Trial-by-trial substitutions in a helical minibinder against a bacterial transcriptional regulator

The target was a transcriptional regulator from the Burkholderia cepacia complex; the chain shown may be only one domain of it. The binder was a minibinder of 88 residues. Every structure and every outcome described here was computed, and none was measured in a laboratory.

Target sequence: MGKGIRSEQEQLDQMCTAEMDRELAELPQQELLRLAMKELNLTREGIAARIHAPLRSLNKWLLPANSADFRPMPDLGKAFVRDIIQWNRKS

Starting design: MSLEEKKKKIERFLRRLVKVDFSMQVKQLKESDIDPNEYTDKQLIEFIVSALMLRVAFYPEKFAALSDEEIERVLRKAVKKLLKEVKQ

A model of the two together, with the target as the first chain:
């Protein structure tokens, strides 16, 4: 018998934290967003709409990390963008 | 197991998935210096639901008993409920 039974909690944790492409996971958030815009052929307004983020938040996410107005993306937001890129590459 | 039982099990899983994910999001909002006026409730709901719909799409065998419309309905209801509770 080679199959194990994962608890439901373990399955939930796996889905919420599933490792994506290592290269994507290591990108700074600004580079991740620019990569998404390039691969999906989207403007800033386009990627903001695609992820349902306010444009003001997206603009702050794109600022250099040493900018006074810089804001970190939520982890779910970064994961969503990584998922979008991966899904696009699969289709 | 019957189709109805499979659907109920998956629906419960989706509600729990939302709860785990939403807890992570709320924690990040509280710990970061994010302007609370940048997100409407509607935008936050759409963001979370859309992100989870895509994540679920990577596991088609697990969620095969539900249509995309059924999955979205469960996720959206769960997100709205939790958002309302946090804002109380």
């Amino acid at each position: 018998m080679g199959k194990g039974i994962r608890s439901e909690q373990e399955q939930l944790d796996q889905m919420c934290t599933a490792e994506m492409d290592r290269e994507l996971a290591e990108l700074p958030q600004q580079e991740l967003l620019r990569l998404a815009m390039k691969e999906l052929n989207l403007t800033r307004e386009g990627i903001a709409a695609r992820i349902h983020a306010p444009l003001r938040s997206l603009n702050k996410w794109l600022l250099p990390a040493n900018s006074a107005d810089f804001r970190p993306m939520p982890d779910l937001g970064k994961a969503f963008v990584r998922d979008i890129i991966q899904w696009n590459r699969k289709s | 197991m019957s189709l109805e039982e499979k659907k109920k099990k998956i629906e419960r899983f989706l509600r729990r998935l939302v709860k785990v994910d939403f807890s992570m999001q709320v924690k990040q909002l509280k710990e970061s210096d994010i302007d609370p006026n940048e997100y409407t409730d509607k935008q936050l709901i759409e963001f979370i639901v859309s992100a989870l719909m895509l994540r679920v799409a990577f596991y088609p065998e697990k969620f095969a008993a539900l249509s995309d419309e059924e999955i979205e309905r469960v996720l959206r209801k769960a997100v709205k409920k939790l958002l309302k509770e946090v804002k109380q």

The starting design placed two helices and the loops beside them against the target. From the binder's first helix, F13, R16 and L17 met the target helix that carries E8, L12 and M15, while V20 lay against C16. Further along, Q25 and Q28 reached the target's L76, P74 and D75. The binder's second helix supplied F47, A51, L54 and F58, which lined up along the target helix running from L76 to W87, and R55 paired with D83. In the loop between the helices, E38 and Y39 faced the target's P54, S57 and K60. In the loop after the second helix, Y59 and F63 touched M15. Each trial below was compared with the current lead, the best design up to that point.

Trial 1. The substitution was E38→M, in the loop between the binder's helices. Predicted binding was reduced. In the current lead, E38 had hydrogen-bonded to the target's S57 and formed a salt bridge with K60. M38 rested against S57 and W61 instead. The likely reason is that methionine has no charge to offer the lysine. The starting design remained the lead.

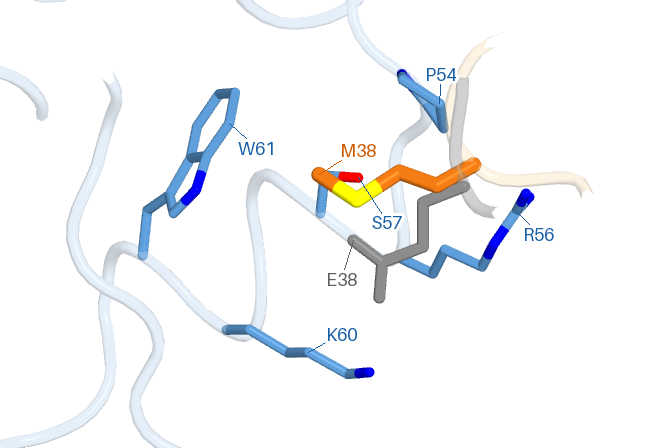
Close-up of E38→M with the old side chain in gray, the new one in orange and the target's residues, including S57, K60 and W61, in blue. Here and below, any dashes link polar atoms that lie close in one sampled model; only those that persist from model to model count as bonds in the text.

Trial 2. The substitution was E11→R, on the binder's first helix. Predicted binding was essentially unchanged, so the lead stayed as it was. Neither the glutamate nor the arginine held a steady contact with the target. That probably explains why even a reversal of charge mattered so little here.

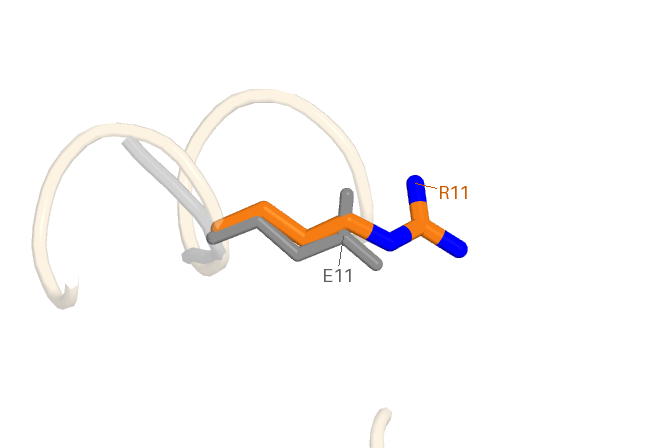
Close-up of E11→R, with no target residue close enough to be drawn.

Trial 3. The substitution was F58→L, near the end of the binder's second helix. It was predicted to be strongly harmful and was not kept. F58 had lain against the target's D83, Q86 and W87. L58 still met W87 and touched M20, but it lost D83 and Q86. Leucine is smaller and has no aromatic ring, which may be why it was a poor replacement beside W87.

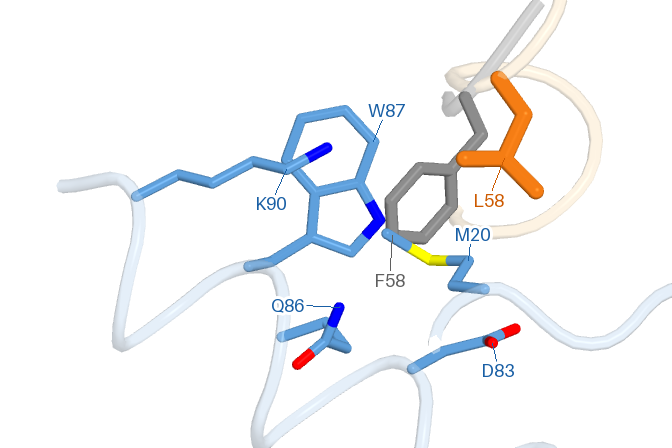
Close-up of F58→L, with the target's M20, D83, Q86 and W87 among the residues drawn.

Trial 4. Three substitutions on the second helix were made together: E46→Y, S50→L and A57→W. The variant was expected to be a far weaker binder, and the lead was unchanged. Before, E46 had touched the target's H52, S50 had hydrogen-bonded to H52 and touched F80, and A57 had sat against W87. The variant's placement on the target was too uncertain to read new contacts from. All three side chains grew, so crowding is possible, but the trial cannot say which one did the damage.

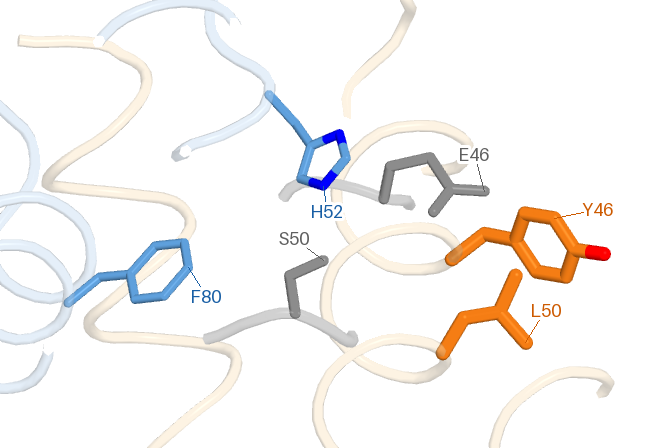
Close-up of E46→Y and S50→L, the variant laid onto the earlier design's pose, with the target's H52 and F80 drawn.

Trial 5. F13→R on the first helix, F47→T on the second and Y59→K in the following loop were tried together. Predicted affinity was much lower, and none was carried forward. F13 had touched the target's E8, Q11, L12 and M15, and Y59 had touched M15; their replacements held nothing steadily. T47 kept L76 and F80 but lost G77, and it hydrogen-bonded to the backbone of I51. The binder also shifted, and R16 lost its contacts with E8 and L12. Three aromatic rings had gone at once, a plausible cause that cannot be divided among them.

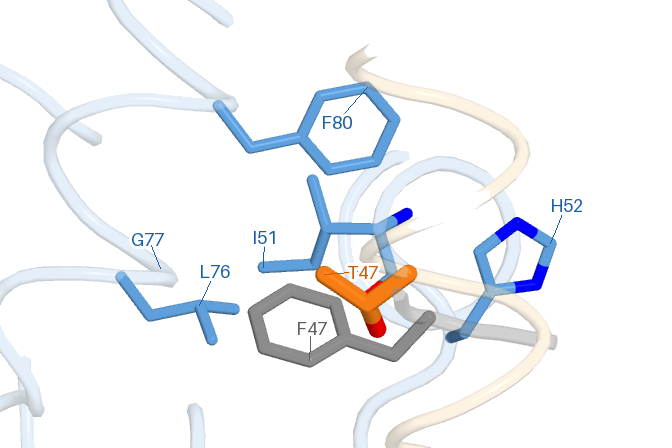
Close-up of F47→T, with the target's I51, L76, G77 and F80 among the residues drawn.

Trial 6. This trial combined R12→I and Q28→K on the first helix with F58→L on the second. The predicted effect was strongly negative, and the lead stood. R12 had made no steady contact, whereas Q28 had hydrogen-bonded to the backbone of the target's D75 and F58 had lain along D83, Q86 and W87. No reliable placement emerged for the variant. F58→L had already been harmful alone, so it probably contributed; the other two remain unjudged.

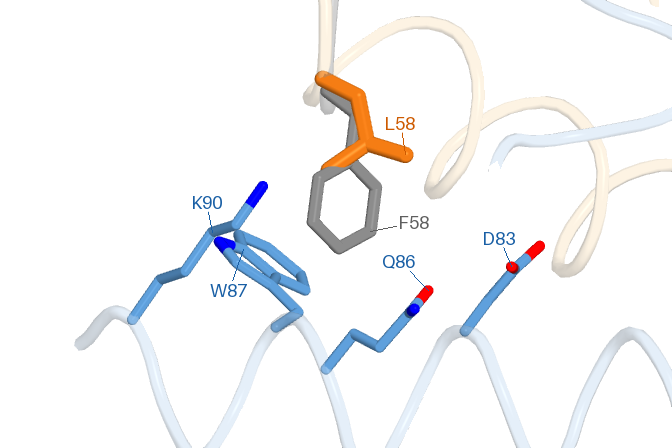
Close-up of F58→L, with the target's D83, Q86, W87 and K90 drawn.

Trial 7. L17→V and D21→E on the first helix were joined by L54→S on the second. Predicted binding was about the same, and the lead was kept. V17 still met the target's L12 and M15, and E21 touched C16 and L76 more firmly than D21 had. S54 kept F80 but gave up the side-chain contacts with D83, I84 and W87, though its backbone hydrogen-bonded to W87. Gains and losses may have offset one another; the trial cannot show whether any single change was neutral.

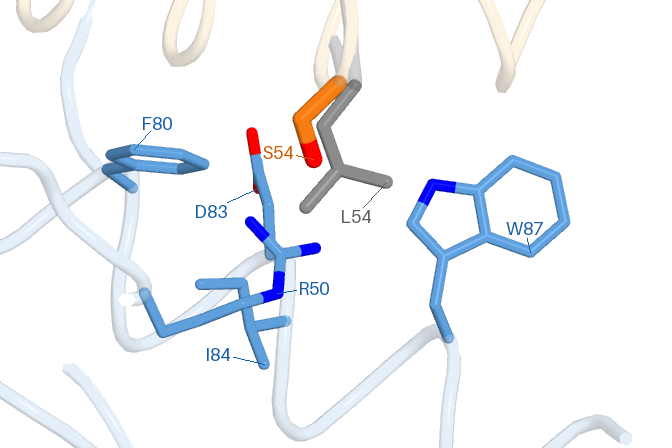
Close-up of L54→S, with the target's F80, D83, I84 and W87 among the residues drawn.

Trial 8. The substitution was F13→V, on the first helix. It was expected to be a weaker binder than the current lead, which was retained. F13 had touched the target's E8, Q11, L12 and M15, and V13 held none of them steadily. The binder's position shifted, and R16 lost its salt bridge with E8. Valine is probably too small to fill the space left by the phenylalanine ring.

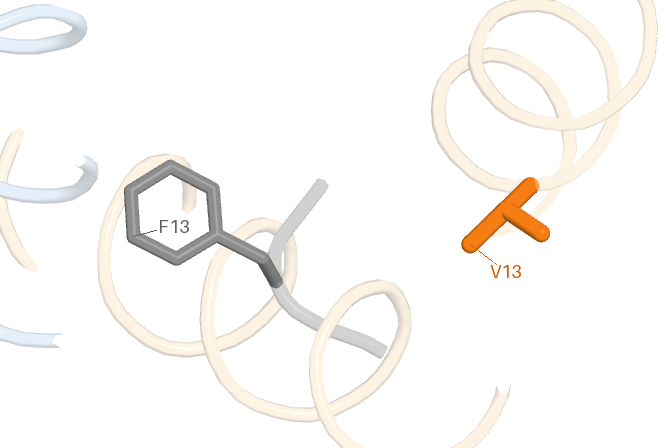
Close-up of F13→V, the old binder laid onto the new pose, with no target residue close enough to be drawn.

Trial 9. The substitution was V20→T, on the first helix. It was predicted to be harmless, and the lead did not change. Both side chains rested against the target's C16. Valine and threonine are close in size, which fits the lack of any clear effect.

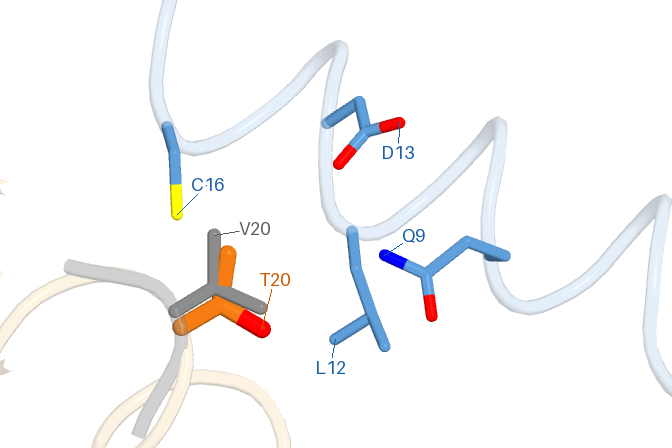
Close-up of V20→T, with the target's L12 and C16 among the residues drawn.

Trial 10. R12→I on the first helix was combined with D33→E and E38→Q in the loop between the helices. Predicted binding was greatly reduced, and all three were dropped. Residue 12 made no steady contact before or after. D33's slight contact with the target's R71 disappeared, and Q38 only grazed P54 and S57 where E38 had bonded to S57 and K60. Loss of the negative charge at 38 may have hurt, but the three changes cannot be separated.

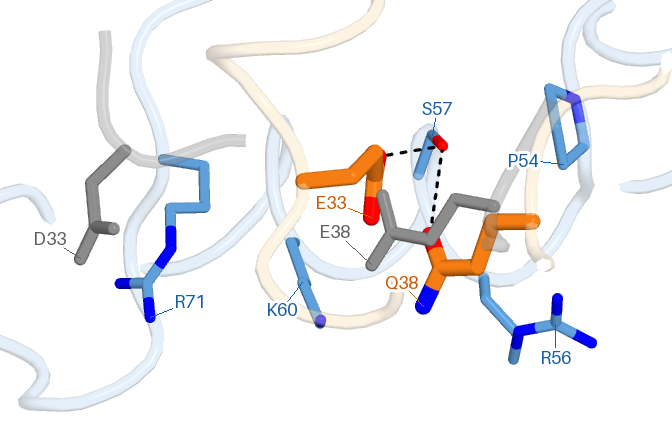
Close-up of D33→E and E38→Q, with the target's S57, K60 and R71 among the residues drawn.

Trial 11. The substitution was F13→Y, on the first helix. Predicted affinity was about level with that of the lead, which stayed in place. Y13 touched the target's L12 and D13 and hydrogen-bonded to the backbone of L12, while the contacts of F13 with E8, Q11 and M15 were lost. R16 also lost its salt bridge with E8. Tyrosine kept a large aromatic ring at this position, which may account for its being tolerated.

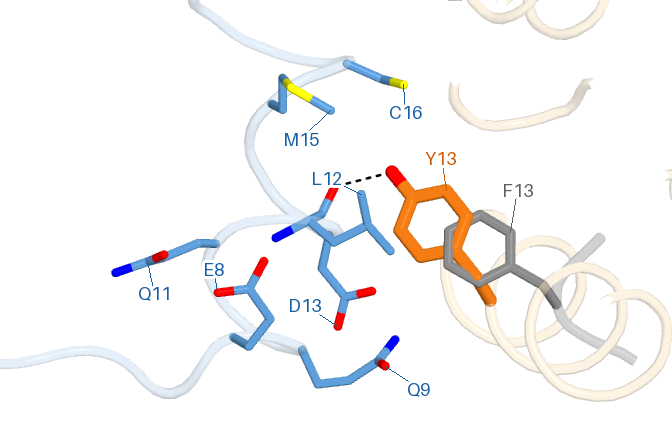
Close-up of F13→Y, with the target's E8, L12, D13 and M15 among the residues drawn.

Trial 12. The substitution was F47→E, on the second helix. It was predicted to be severely harmful, and the lead was untouched. F47 had lain against the target's L76, G77 and F80. The modelled variant had no trustworthy placement, so its new contacts cannot be described. A charged glutamate is a poor match for the nonpolar L76 and F80, which probably explains the loss.

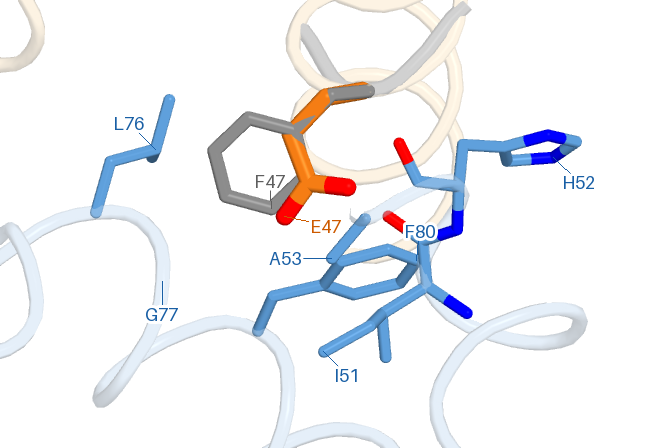
Close-up of F47→E, the variant laid onto the earlier design's pose, with the target's L76, G77 and F80 among the residues drawn.

Trial 13. The substitution was Y39→D, in the loop between the helices. The predicted effect was close to nil, and the lead was retained. Y39 had touched the target's P54, and D39 touched nothing steadily. E38 also lost its bonds to S57 and K60, while Q43 picked up P54. That new contact may have compensated in part, though the contacts do not fully explain the result.

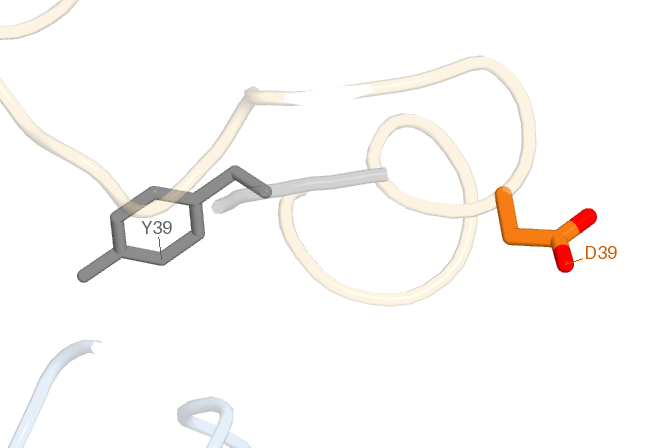
Close-up of Y39→D, the old binder laid onto the new pose, with no target residue close enough to be drawn.

Trial 14. The substitution was M53→K, on the second helix. Predicted binding was improved, and K53 was carried forward in a new lead. Neither M53 nor K53 held a steady contact with the target. Elsewhere, L17 and M24 gained contact with the target's C16, and M24 with L76. How a residue away from the target brought this about is not clear from the contacts.

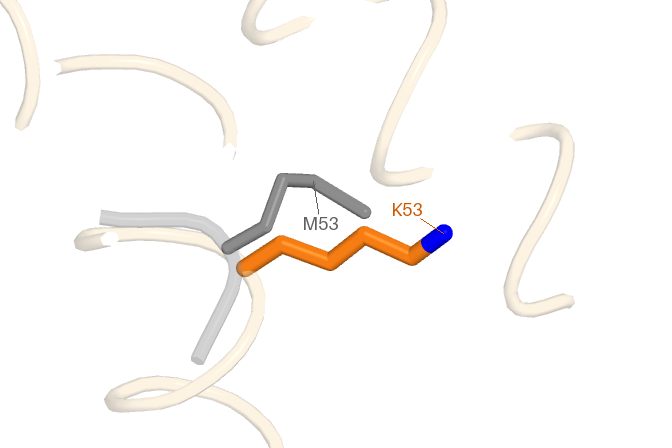
Close-up of M53→K, with no target residue close enough to be drawn.

Trial 15. The substitution was R55→Q, on the second helix of the new lead. It was expected to be a much weaker binder and was rejected. R55 had formed a salt bridge with the target's D83, hydrogen-bonded to the backbone of M15 and A18, and touched M15 and M20. Q55 kept only the bond to the M15 backbone. Glutamine is uncharged and cannot replace the salt bridge, the likeliest source of the loss.

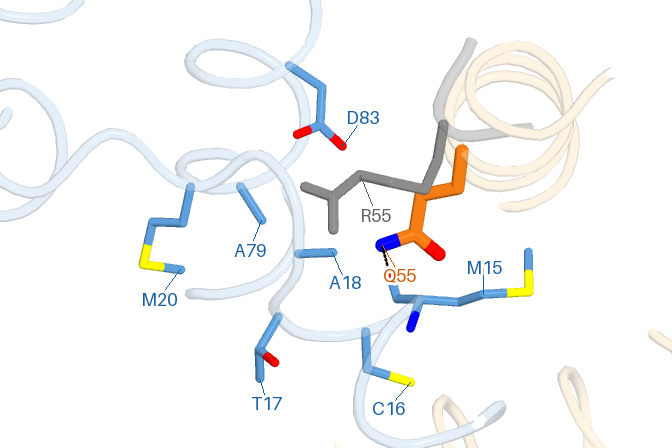
Close-up of R55→Q, with the target's M15, A18, M20 and D83 among the residues drawn.

Trial 16. Q28→E on the first helix, L54→I on the second and Y59→F in the loop after it were introduced together. Predicted affinity was far lower, and the lead held. I54 kept all of L54's contacts, with the target's F80, D83, I84 and W87. F59 kept M15 but lost M20. E28 still bonded to the backbone of D75, yet it brought a second negative charge near that aspartate. Repulsion there may have contributed, but no single change can be blamed.

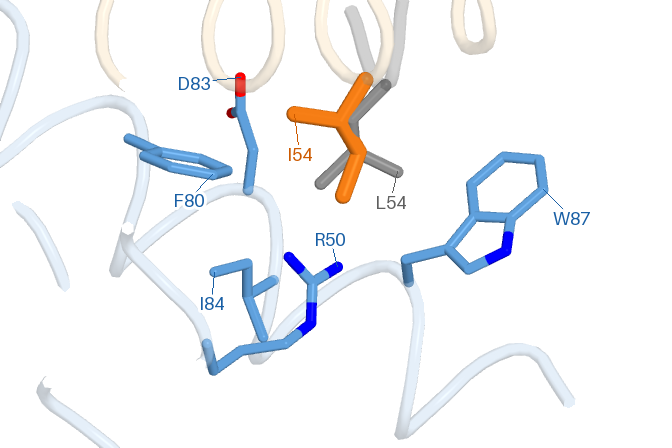
Close-up of L54→I, with the target's F80, D83, I84 and W87 among the residues drawn.

Trial 17. D21→F on the first helix, D33→G in the loop between the helices and A51→V on the second helix were combined. The predicted effect was positive, and all three joined K53 in the new lead. F21 settled against the target's C16 and L76, which D21 had only grazed, and V51 kept its contact with F80. G33 lost a backbone hydrogen bond to R71, while nearby S32 gained one to the backbone of P72. Larger nonpolar side chains at 21 and 51 probably suited their nonpolar neighbors, but the credit belongs to the set.

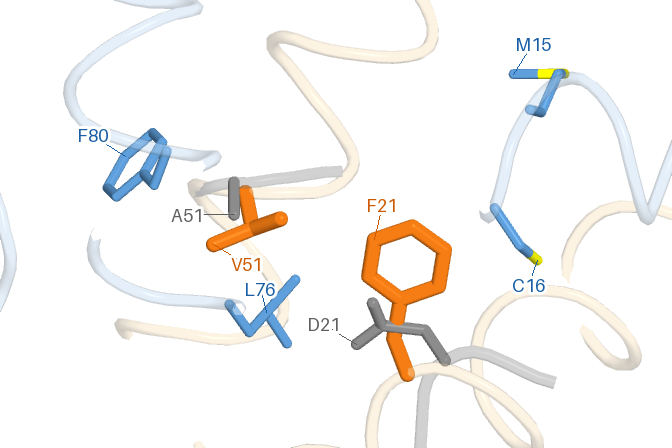
Close-up of D21→F and A51→V, with the target's M15, C16, L76 and F80 drawn.

Trial 18. The substitution was Q25→Y, on the first helix. Predicted binding was unchanged to any meaningful degree, and Q25 was kept. Y25 made firmer contact with the target's P74 and L76 than the glutamine had. The added contact brought no clear predicted gain, and the contacts do not show why.

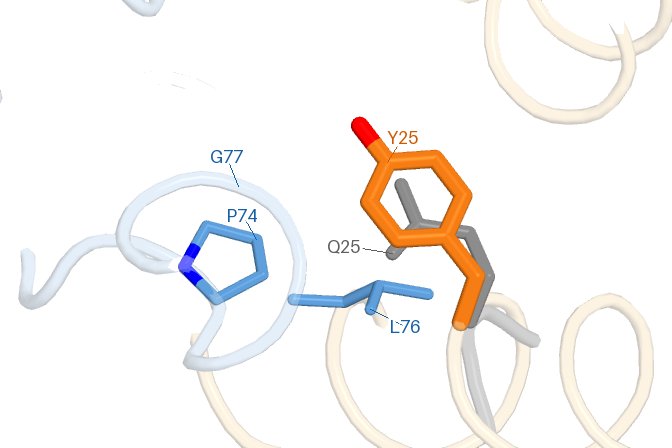
Close-up of Q25→Y, with the target's P74, L76 and G77 drawn.

Trial 19. Y39→A in the loop between the helices was combined with E46→R and I48→L on the second helix. The variant was predicted to bind far more weakly, and the lead was kept. Y39 had hydrogen-bonded to the backbone of the target's H52 and touched A53 and P54, E46 had touched H52, and I48 had grazed L76. None of the replacements held a steady contact. The binder shifted, and Q28 lost D75. The combined loss of contacts may explain the result, but not which substitution mattered most.

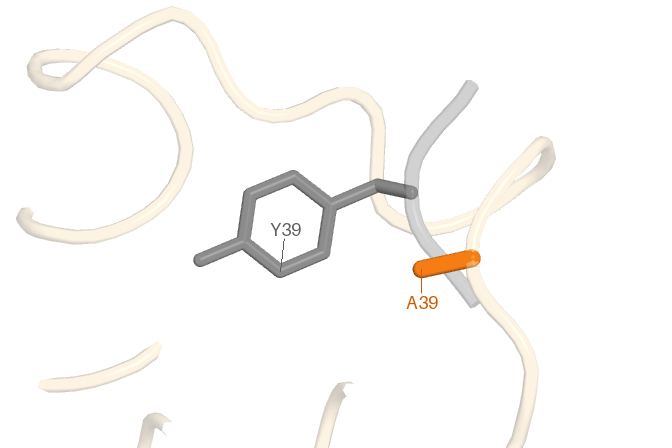
Close-up of Y39→A, the old binder laid onto the new pose, with no target residue close enough to be drawn.

The best design overall was the lead from Trial 17, carrying D21→F, D33→G, A51→V and M53→K. Its predicted binding was far better than that of the starting design.

Final design: MSLEEKKKKIERFLRRLVKVFFSMQVKQLKESGIDPNEYTDKQLIEFIVSVLKLRVAFYPEKFAALSDEEIERVLRKAVKKLLKEVKQ

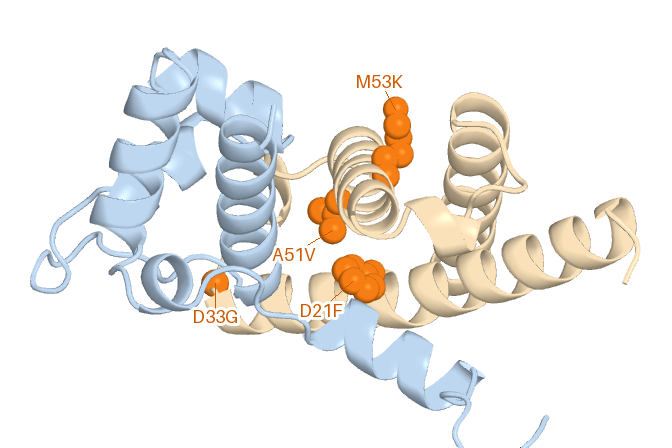
The whole final complex, with the target in pale blue, the binder in pale orange and the side chains that differ from the start shown as orange spheres.

What this target wants from a binder, as far as the predictions show, is aromatic side chains at a few fixed places and a positive charge at one. At binder position 13, facing the target's L12, they favored a large aromatic ring: tyrosine was tolerated, valine was worse, and arginine appeared only in a failed combination. At 47, facing L76 and F80, they favored phenylalanine and strongly disfavored glutamate. At 58, beside W87, they favored phenylalanine over leucine. At 55 they favored arginine, whose charge answers D83.

An acid at 38 was favored over methionine, and glutamine also fell in a failed set. Yet E38 lost its bonds in Trial 13 without a clear penalty, so its exact role is uncertain. Phenylalanine at 21, glycine at 33 and valine at 51 were favored as a group. Lysine at 53 was favored alone, for reasons the contacts leave open.

Some positions were forgiving: threonine at 20, tyrosine at 25 and aspartate at 39 each changed little. Positions 28, 46, 54 and 59 were altered only in combinations, so their own preferences remain unsettled. The predictions advise against placing a charge where F47 meets nonpolar residues, shrinking the rings at 13 and 58, or removing the charge at 55. A second acid near D75 is a reasonable thing to avoid, though it was never tested alone.